Designing an antibody against a DUF1127 protein

The target is a DUF1127 domain-containing protein from Alphaproteobacteria: MSATNITRTALGGVLPASLTAAIDGLRARYDAWARRRAAFNQTWRELDGLSDRELSDIGFSRSDIARIARDAASRV

The starting antibody Fv, numbered sequentially along each chain, is: VH: QVQLVQSGAEVKKPGASVKVSCKASGYNTKFHTAHWVRQAPGQGLEWIGKILVKFDSSHFNQKFEDRATLTVDRSTSTVYMELSSLRSEDTAVYYCAKKENIYKMYWGQGTTVTVSS VL: DIQMTQSPSSLSASVGDRVTITCRTSGNIDEYLAWYQQKPGKAPKLLIYNTDSLEDAVPSRFSGSGSGTDYTLTISSLQPEDFATYYCQHQGWSPWTFGGGTKVEIK

In silico complex, binder last:
């Protein structure tokens, strides 16, 4: 059975099911964005911590870091 | 010592796709890159692209960007190269190569891909 | 993108000869240059990395030199097993690029 047309709020009130679904949708989008941002930042930090020589030794330049971080973020 | 073992020879028709595997023993994924290089009969070496295995991030020679895909299965220490929309000009030996640091480069044995009608 | 111009495209030499192969780059590659040997039907074999560093188990008759845009592989005394094609490669950043190759034929 789908969710009822009535749901409770944290303050004990009752909201229509359509409004609750909209709120849940916004939370899901925010959570996805936050996960992707965290993944981007972590990847960027790990690679930025390598010297130019170390990056070059694994076949990359400092200019590649942003693309690699975006790719990693897209997979979370 | 790392040993790279590639999948066997493939014969394909024009328009098909091919997926070549490259399995490493003793695989270490931190900042490791795998490269793919091909060599057409009687020709020199041509870089196709690379994958930074830890982040599953690929970079391609512009020539292949629309047709090539690199993927990795970290549980089996295997990287894959897929080339779509094959043409007779894609007939070549395909090599994987692994770079771990400035001193070590390992090459697979090569996989012959033949594209003919 | 760094373009690699390798010369000569082929050469013939006798056992014992000194052989020199050159690689010119379209821009400074900061000595991130490798040399490979490839025999027919085999994968390329790394000989030299970082311009002048010999890979393990490579005979000392092979040496590398150069800087900036001009690099050289030298075989001081050519041996019968040195019949092969030699490639230079830029290793410093993406994309990787290879020279066109130099085929060494032994008389």
């Amino acid at each position: 059975m789908s969710a009822t047309n009535i749901t409770r709020t944290a303050l004990g009130g009752v909201l229509p099911a359509s409004l609750t679904a909209a709120i849940d949708g916004l939370r899901a989008r925010y959570d996805a964005w936050a996960r992707r941002r965290a993944a981007f930042n972590q990847t960027w930090r790990e690679l930025d911590g390598l010297s130019d020589r170390e990056l070059s030794d694994i076949g990359f330049s400092r200019s590649d870091i942003a693309r690699i971080a975006r790719d990693a973020a897209s997979r979370v | 010592q790392v040993q790279l073992v590639q999948s066997g020879a493939e014969v394909k028709k024009p328009g098909a796709s091919v997926k070549v595997s490259c399995k490493a023993s003793g695989y270490n994924t931190k900042f490791h890159t795998a490269h793919w290089v091909r060599q057409a009969p009687g020709q020199g070496l041509e870089w196709i692209g690379k994958i930074l295995v830890k982040f599953d991030s690929s970079h391609f020679n512009q020539k292949f960007e629309d047709r090539a895909t690199l993927t990795v299965d970290r549980s089996t220490s295997t990287v894959y190269m897929e080339l779509s929309s094959l043409r007779s000009e894609d007939t070549a030996v395909y090599y994987c190569a692994k770079k771990e640091n400035i001193y070590k480069m390992y090459w697979g044995q090569g996989t012959t891909v033949t594209v003919s009608s | 993108d760094i373009q690699m111009t390798q010369s000569p495209s082929s050469l013939s030499a006798s056992v014992g000869d000194r052989v020199t192969i050159t690689c010119r780059t379209s821009g400074n590659i900061d000595e991130y240059l490798a040399w490979y040997q490839q025999k027919p039907g085999k994968a390329p074999k790394l000989l030299i990395y970082n311009t002048d560093s010999l890979e393990d188990a490579v005979p000392s008759r092979f040496s590398g030199s150069g800087s900036g845009t001009d690099y050289t592989l030298t075989i001081s005394s050519l041996q019968p097993e040195d019949f092969a094609t030699y490639y230079c490669q830029h290793q410093g950043w993406s994309p990787w690029t290879f020279g066109g190759g130099t085929k060494v034929e032994i008389k």

Nothing here comes from a binding experiment, as every structure and outcome is a prediction.

What happens with heavy S58P and I102E? The variant is predicted to bind worse than the start, which remains the reference, the best design so far. Heavy Pro58 keeps the backbone hydrogen bond that serine makes to target Arg67. Heavy Ile102 rests against target Asp57, however, and glutamate there brings two negative charges together, the likely source of the penalty.

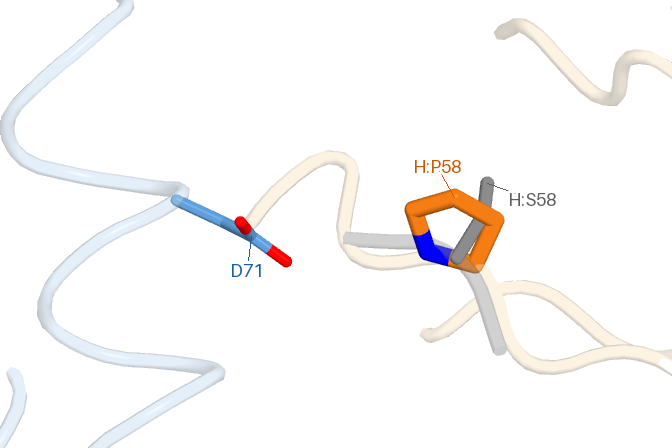
Heavy S58P is shown with target Asp71, with the old side chain gray, the new one orange and the target residue blue. Each close-up shows one of several predicted models, with close polar atoms joined by dashes; a bond that most other predictions lack is treated as absent in the text.

How do heavy F31K and L52F fare with light Y32W and G92H? Predicted affinity is far lower, and no reliable binding arrangement emerges. In the reference, heavy Phe31 lies against target Leu47, Leu50 and Ile58, heavy Leu52 meets target Phe60 and Ile68, and both light residues contact target Ser56. Lysine may suit that nonpolar surface poorly, but any of the swaps could contribute.

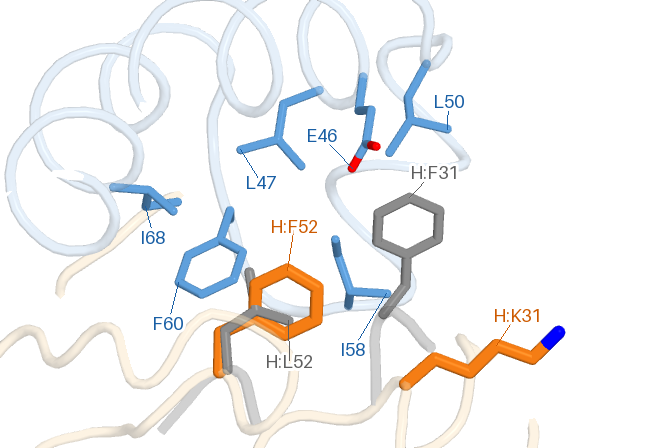
Heavy L52F and F31K are shown with target Glu46, Leu47, Leu50, Ile58, Phe60 and Ile68.

What about heavy T33N, K50S and F55K with light Y32V? The calculation strongly disfavors them and cannot place the antibody with confidence. Heavy Thr33 and Lys50 originally hydrogen-bond to the target backbone at Ile58 and Gly59, while heavy Phe55 nestles among target Thr43, Leu47, Ile68 and Ala72. Putting a charge in this largely hydrophobic patch is one plausible cost, and shortening heavy Lys50 is another.

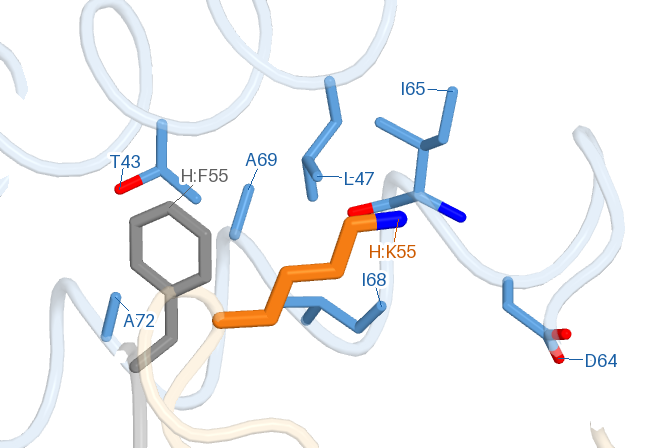
Heavy F55K is overlaid on the reference pose, with target residues including Thr43, Leu47, Ile68 and Ala72.

What if heavy S58P is paired with heavy D56E? This variant is predicted to bind better and becomes the reference. The backbone hydrogen bonds to target Arg67 and Arg75 persist. Yet heavy Glu56 lacks aspartate's salt bridge to target Arg75 in this model, and light Gly92 loses its hydrogen bond to target Ser56, so the contacts do not explain the gain.

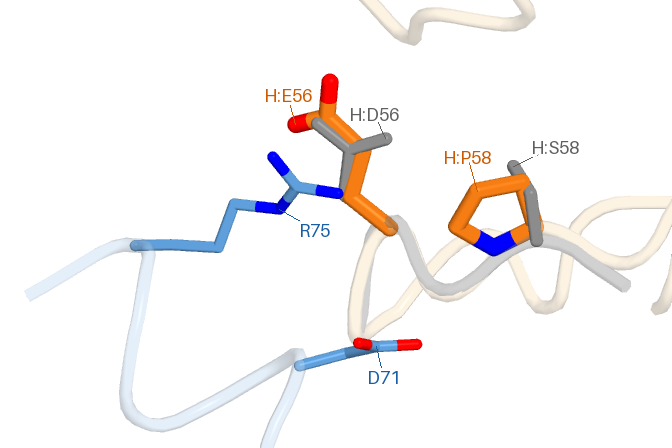
Heavy D56E and S58P are shown with target Asp71 and Arg75.

Where do heavy K50P, F55S, P58L and N101Q lead? They give much lower predicted affinity and an uncertain complex. Proline cannot donate the hydrogen bond that heavy Lys50 gives target Gly59, and serine offers little of the nonpolar surface of heavy Phe55. These seem likelier causes than the swaps at heavy Pro58, which bonds through its backbone, or heavy Asn101, which only grazes target Asp57.

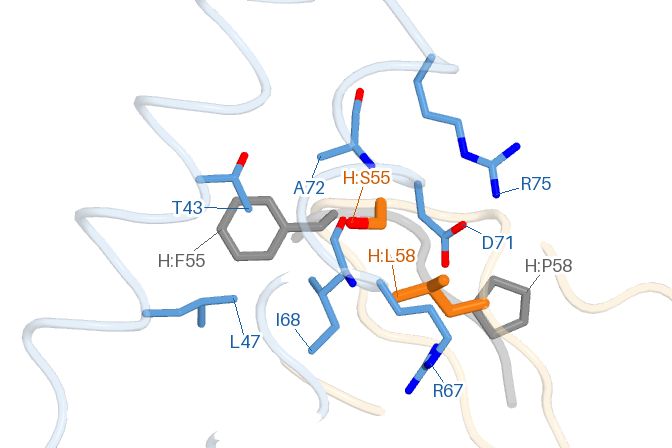
Heavy F55S and P58L are overlaid on the reference pose, with target residues including Leu47, Arg67, Ile68 and Asp71.

How does the design respond to heavy L52I and F55Y with light Y32M and Q91T? It is predicted to bind far worse, with no dependable pose. Isoleucine moves a branch point beside target Phe60 and Ile68, and tyrosine adds a hydroxyl to the ring that meets target Leu47 and Ala72. The fit there may be sensitive to shape, although the light swaps cannot be excluded.

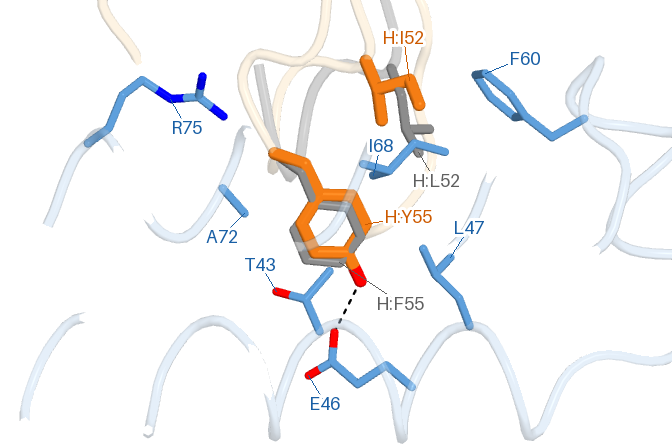
Heavy F55Y and L52I are shown with target residues including Leu47, Phe60, Ile68 and Ala72.

What comes of heavy K50I and L52V with light Y32Q and W93Q? The set is heavily disfavored by the calculation, which leaves the binding mode unresolved. Both heavy swaps shorten side chains that lean on target Phe60, and K50I also removes the amine that can bond to target Gly59. Light Trp93 brushes the same glycine, so the hold on this target loop may weaken from several sides.

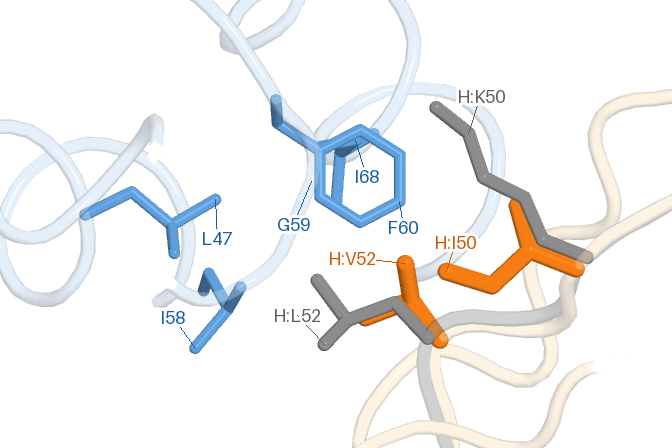
Heavy L52V and K50I are overlaid on the reference pose, with target Leu47, Ile58, Gly59, Phe60 and Ile68.

What do heavy F55I and H59W do together? Predicted affinity falls sharply, and the new contacts cannot be trusted. Heavy His59 only skims target Arg67 in the reference, whereas heavy Phe55 fits against helical residues including target Leu47 and Ile68. Isoleucine is hydrophobic too, but may fail to fill the space of a flat ring. The pair does not isolate either swap.

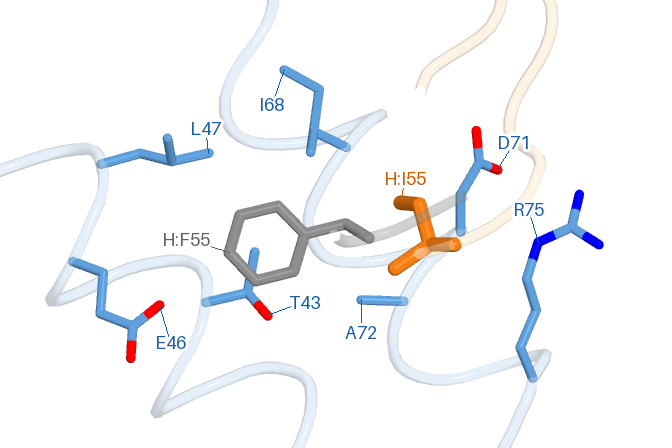
Heavy F55I is shown with target residues including Thr43, Leu47, Ile68 and Ala72.

And heavy T33V with S57T? The variant is predicted to bind much worse and finds no convincing placement. Valine lacks the hydroxyl with which heavy Thr33 bonds to target Ile58. Heavy Ser57 sits against target Ile68 and hydrogen-bonds to target Asp71, where threonine's extra methyl group might crowd the fit. This variant alone cannot separate the two effects.

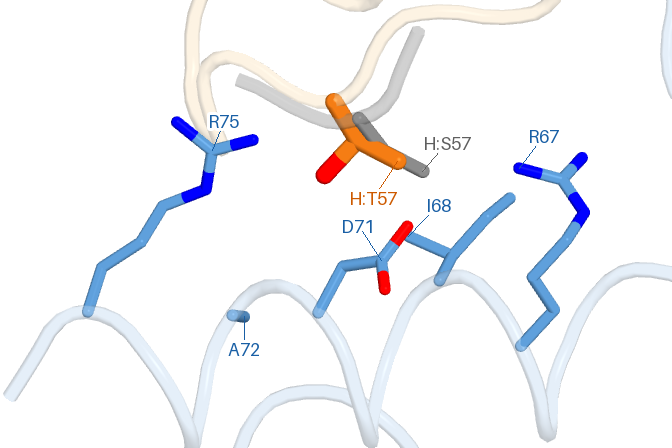
Heavy S57T is shown with target Arg67, Ile68, Asp71, Ala72 and Arg75.

What is the effect of heavy F31V with light Y32Q? Predicted affinity is far lower. Heavy Val31 has no lasting contact where phenylalanine reaches target Leu47, Leu50 and Ile58, and light Gln32 only brushes target Ser56, against which tyrosine rests. Heavy Phe55 gains contact with target Glu46, but this apparently cannot offset the loss of both aromatic rings.

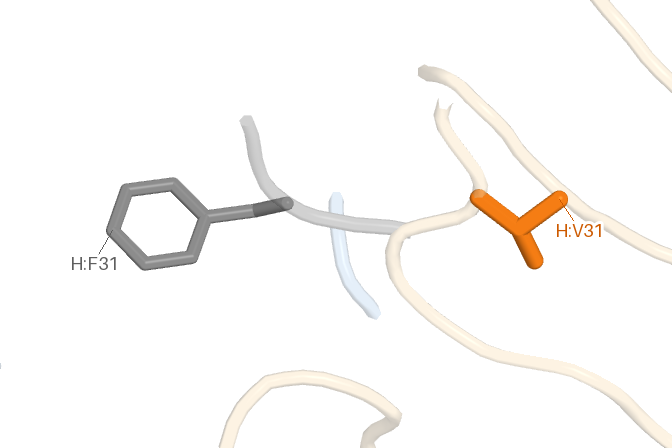
Heavy F31V is shown with the old binder overlaid on the new pose and no target residue near enough to draw.

How about heavy F31Y and N101P? The calculation favors this pair, and it joins the reference. Heavy Tyr31 gives up contact with target Leu47 but stays against target Leu50 and Ile58 and adds a hydrogen bond to target Glu46. Heavy Pro101 settles onto target Ile58, whereas asparagine hardly reaches target Asp57. Either the added polar bond or the added nonpolar contact could underlie the gain.

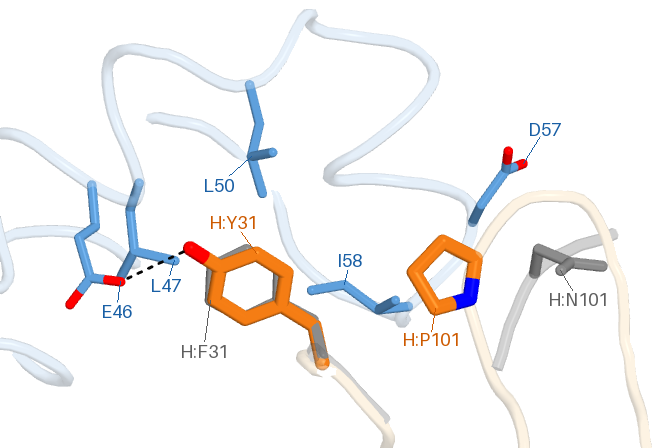
Heavy F31Y and N101P are shown with target Glu46, Leu47, Leu50, Asp57 and Ile58.

What happens when heavy T33V comes with heavy Y103L? Predicted affinity is about the same, so the reference stands. Heavy Val33 loses the hydrogen bond and only grazes target Ile58 and Phe60, while heavy Leu103 makes a faint new contact with target Asp57. The threonine bond thus looks dispensable here, which casts suspicion on heavy S57T in the earlier pairing.

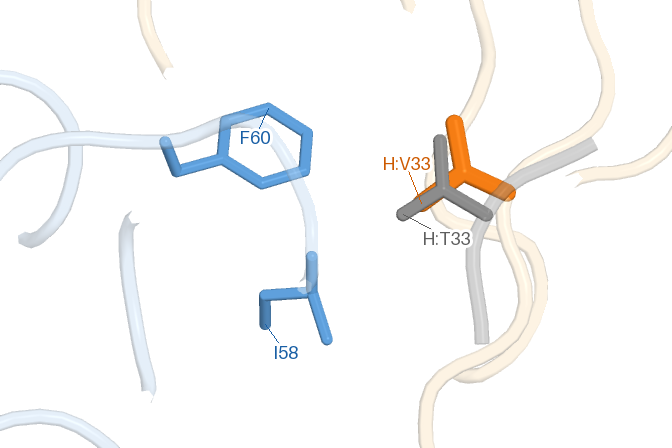
Heavy T33V is shown with target Ile58 and Phe60.

What if heavy T33V and Y103L are joined by heavy K54R and H59W? Predicted affinity is higher, and all four swaps enter the reference. Heavy Arg54 keeps lysine's salt bridge to target Glu46. Heavy His59 by now contacts target Phe60 and Arg67, and the larger tryptophan also reaches target Asp64 and Ile68, though light Trp93 loses its contact with target Phe60.

Since the first two swaps are neutral together, the gain probably comes from the added pair, with tryptophan's broader coverage the clearest explanation. That also points to heavy F55I as the problem in the earlier variant containing H59W.

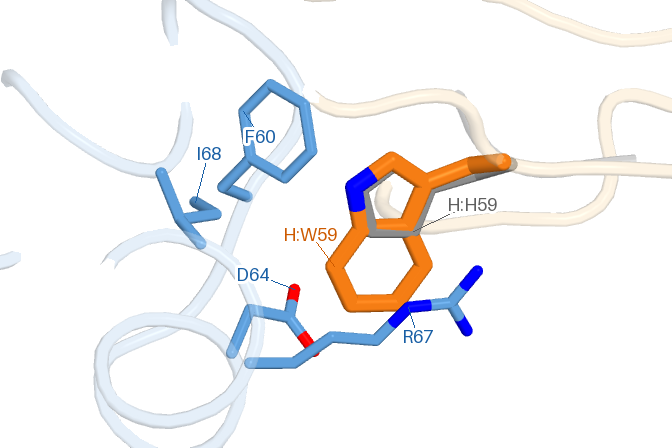
Heavy H59W is shown with target Phe60, Asp64, Arg67 and Ile68.

How does heavy W59H fare alongside light Y32K? The variant is predicted to bind worse and is set aside. Light Lys32 trades tyrosine's contact with target Ser56 for a salt bridge to target Asp57, and heavy Ser57 gains a hydrogen bond to target Arg67. Heavy His59, however, merely skims that arginine. The lost packing seems to outweigh the new polar contacts.

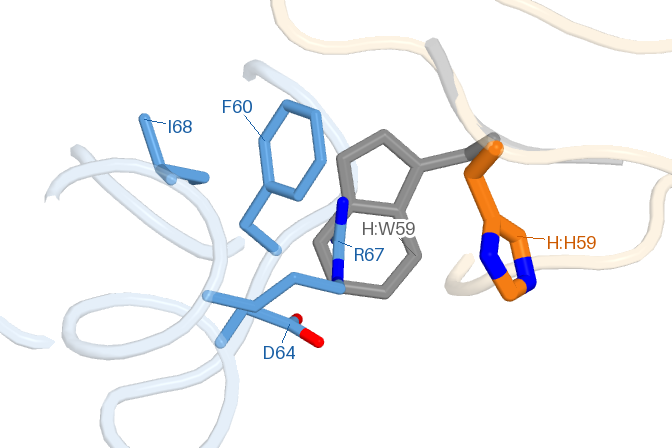
Heavy W59H is shown with target Phe60, Asp64, Arg67 and Ile68.

What follows from heavy E56D and S57R? They are strongly disfavored by the calculation, with no credible complex, and the reference stays. There, heavy Glu56 now forms a salt bridge with target Arg75, as aspartate does in the starting design. Arginine is therefore the likelier problem. Although it could pair with target Asp71, it may be too bulky for serine's place beside target Ile68.

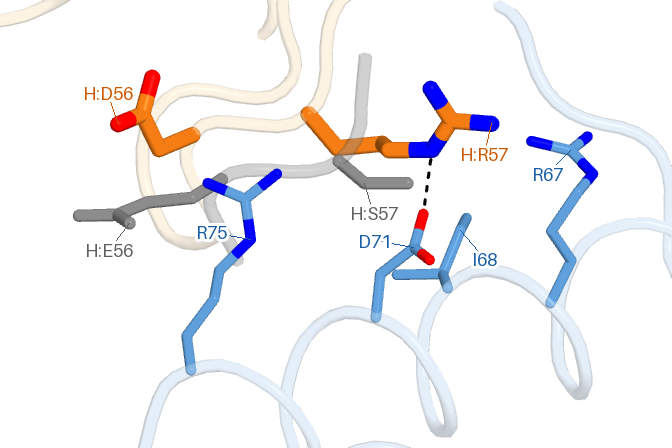
Heavy S57R and E56D are shown with target Arg67, Ile68, Asp71 and Arg75.

The best design overall carries heavy F31Y, T33V, K54R, D56E, S58P, H59W, N101P and Y103L, with the light chain unchanged. It is predicted to bind far better than the start, through a confidently modelled interface.

Its sequence is: VH: QVQLVQSGAEVKKPGASVKVSCKASGYNTKYHVAHWVRQAPGQGLEWIGKILVRFESPWFNQKFEDRATLTVDRSTSTVYMELSSLRSEDTAVYYCAKKEPILKMYWGQGTTVTVSS VL: DIQMTQSPSSLSASVGDRVTITCRTSGNIDEYLAWYQQKPGKAPKLLIYNTDSLEDAVPSRFSGSGSGTDYTLTISSLQPEDFATYYCQHQGWSPWTFGGGTKVEIK

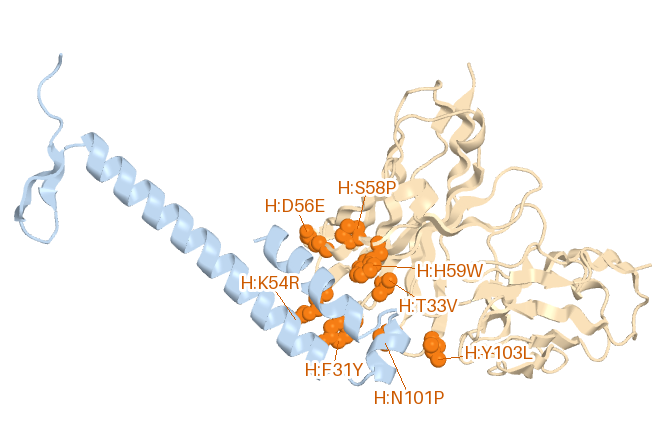
The final complex is shown with the target pale blue, the binder pale orange and side chains that differ from the start as orange spheres.

What, then, does this target want from a binder? The predictions favor a heavy chain that covers its hydrophobic residues with well-fitted side chains. Heavy Phe55 meets target Leu47 and Ile68, heavy Leu52 and Trp59 meet target Phe60 and Ile68, and heavy Tyr31 and Pro101 meet target Ile58. Around them, the favored design offers heavy Lys30, Tyr31 and Arg54 to target Glu46, acidic heavy Glu56 to target Arg75, and small, polar heavy Ser57 to target Asp71. Heavy Lys50 and Lys99 hydrogen-bond to the target backbone, while light Tyr32 rests on target Ser56.

Because the swaps come in groups, the cautions are inferences. The predictions favor keeping phenylalanine at heavy 55, an aromatic ring at heavy 31, and heavy Lys50, heavy Leu52 and light Tyr32 as they are. They argue against added bulk at heavy 57, a negative charge beside target Asp57, and giving up broad aromatic packing for a salt bridge.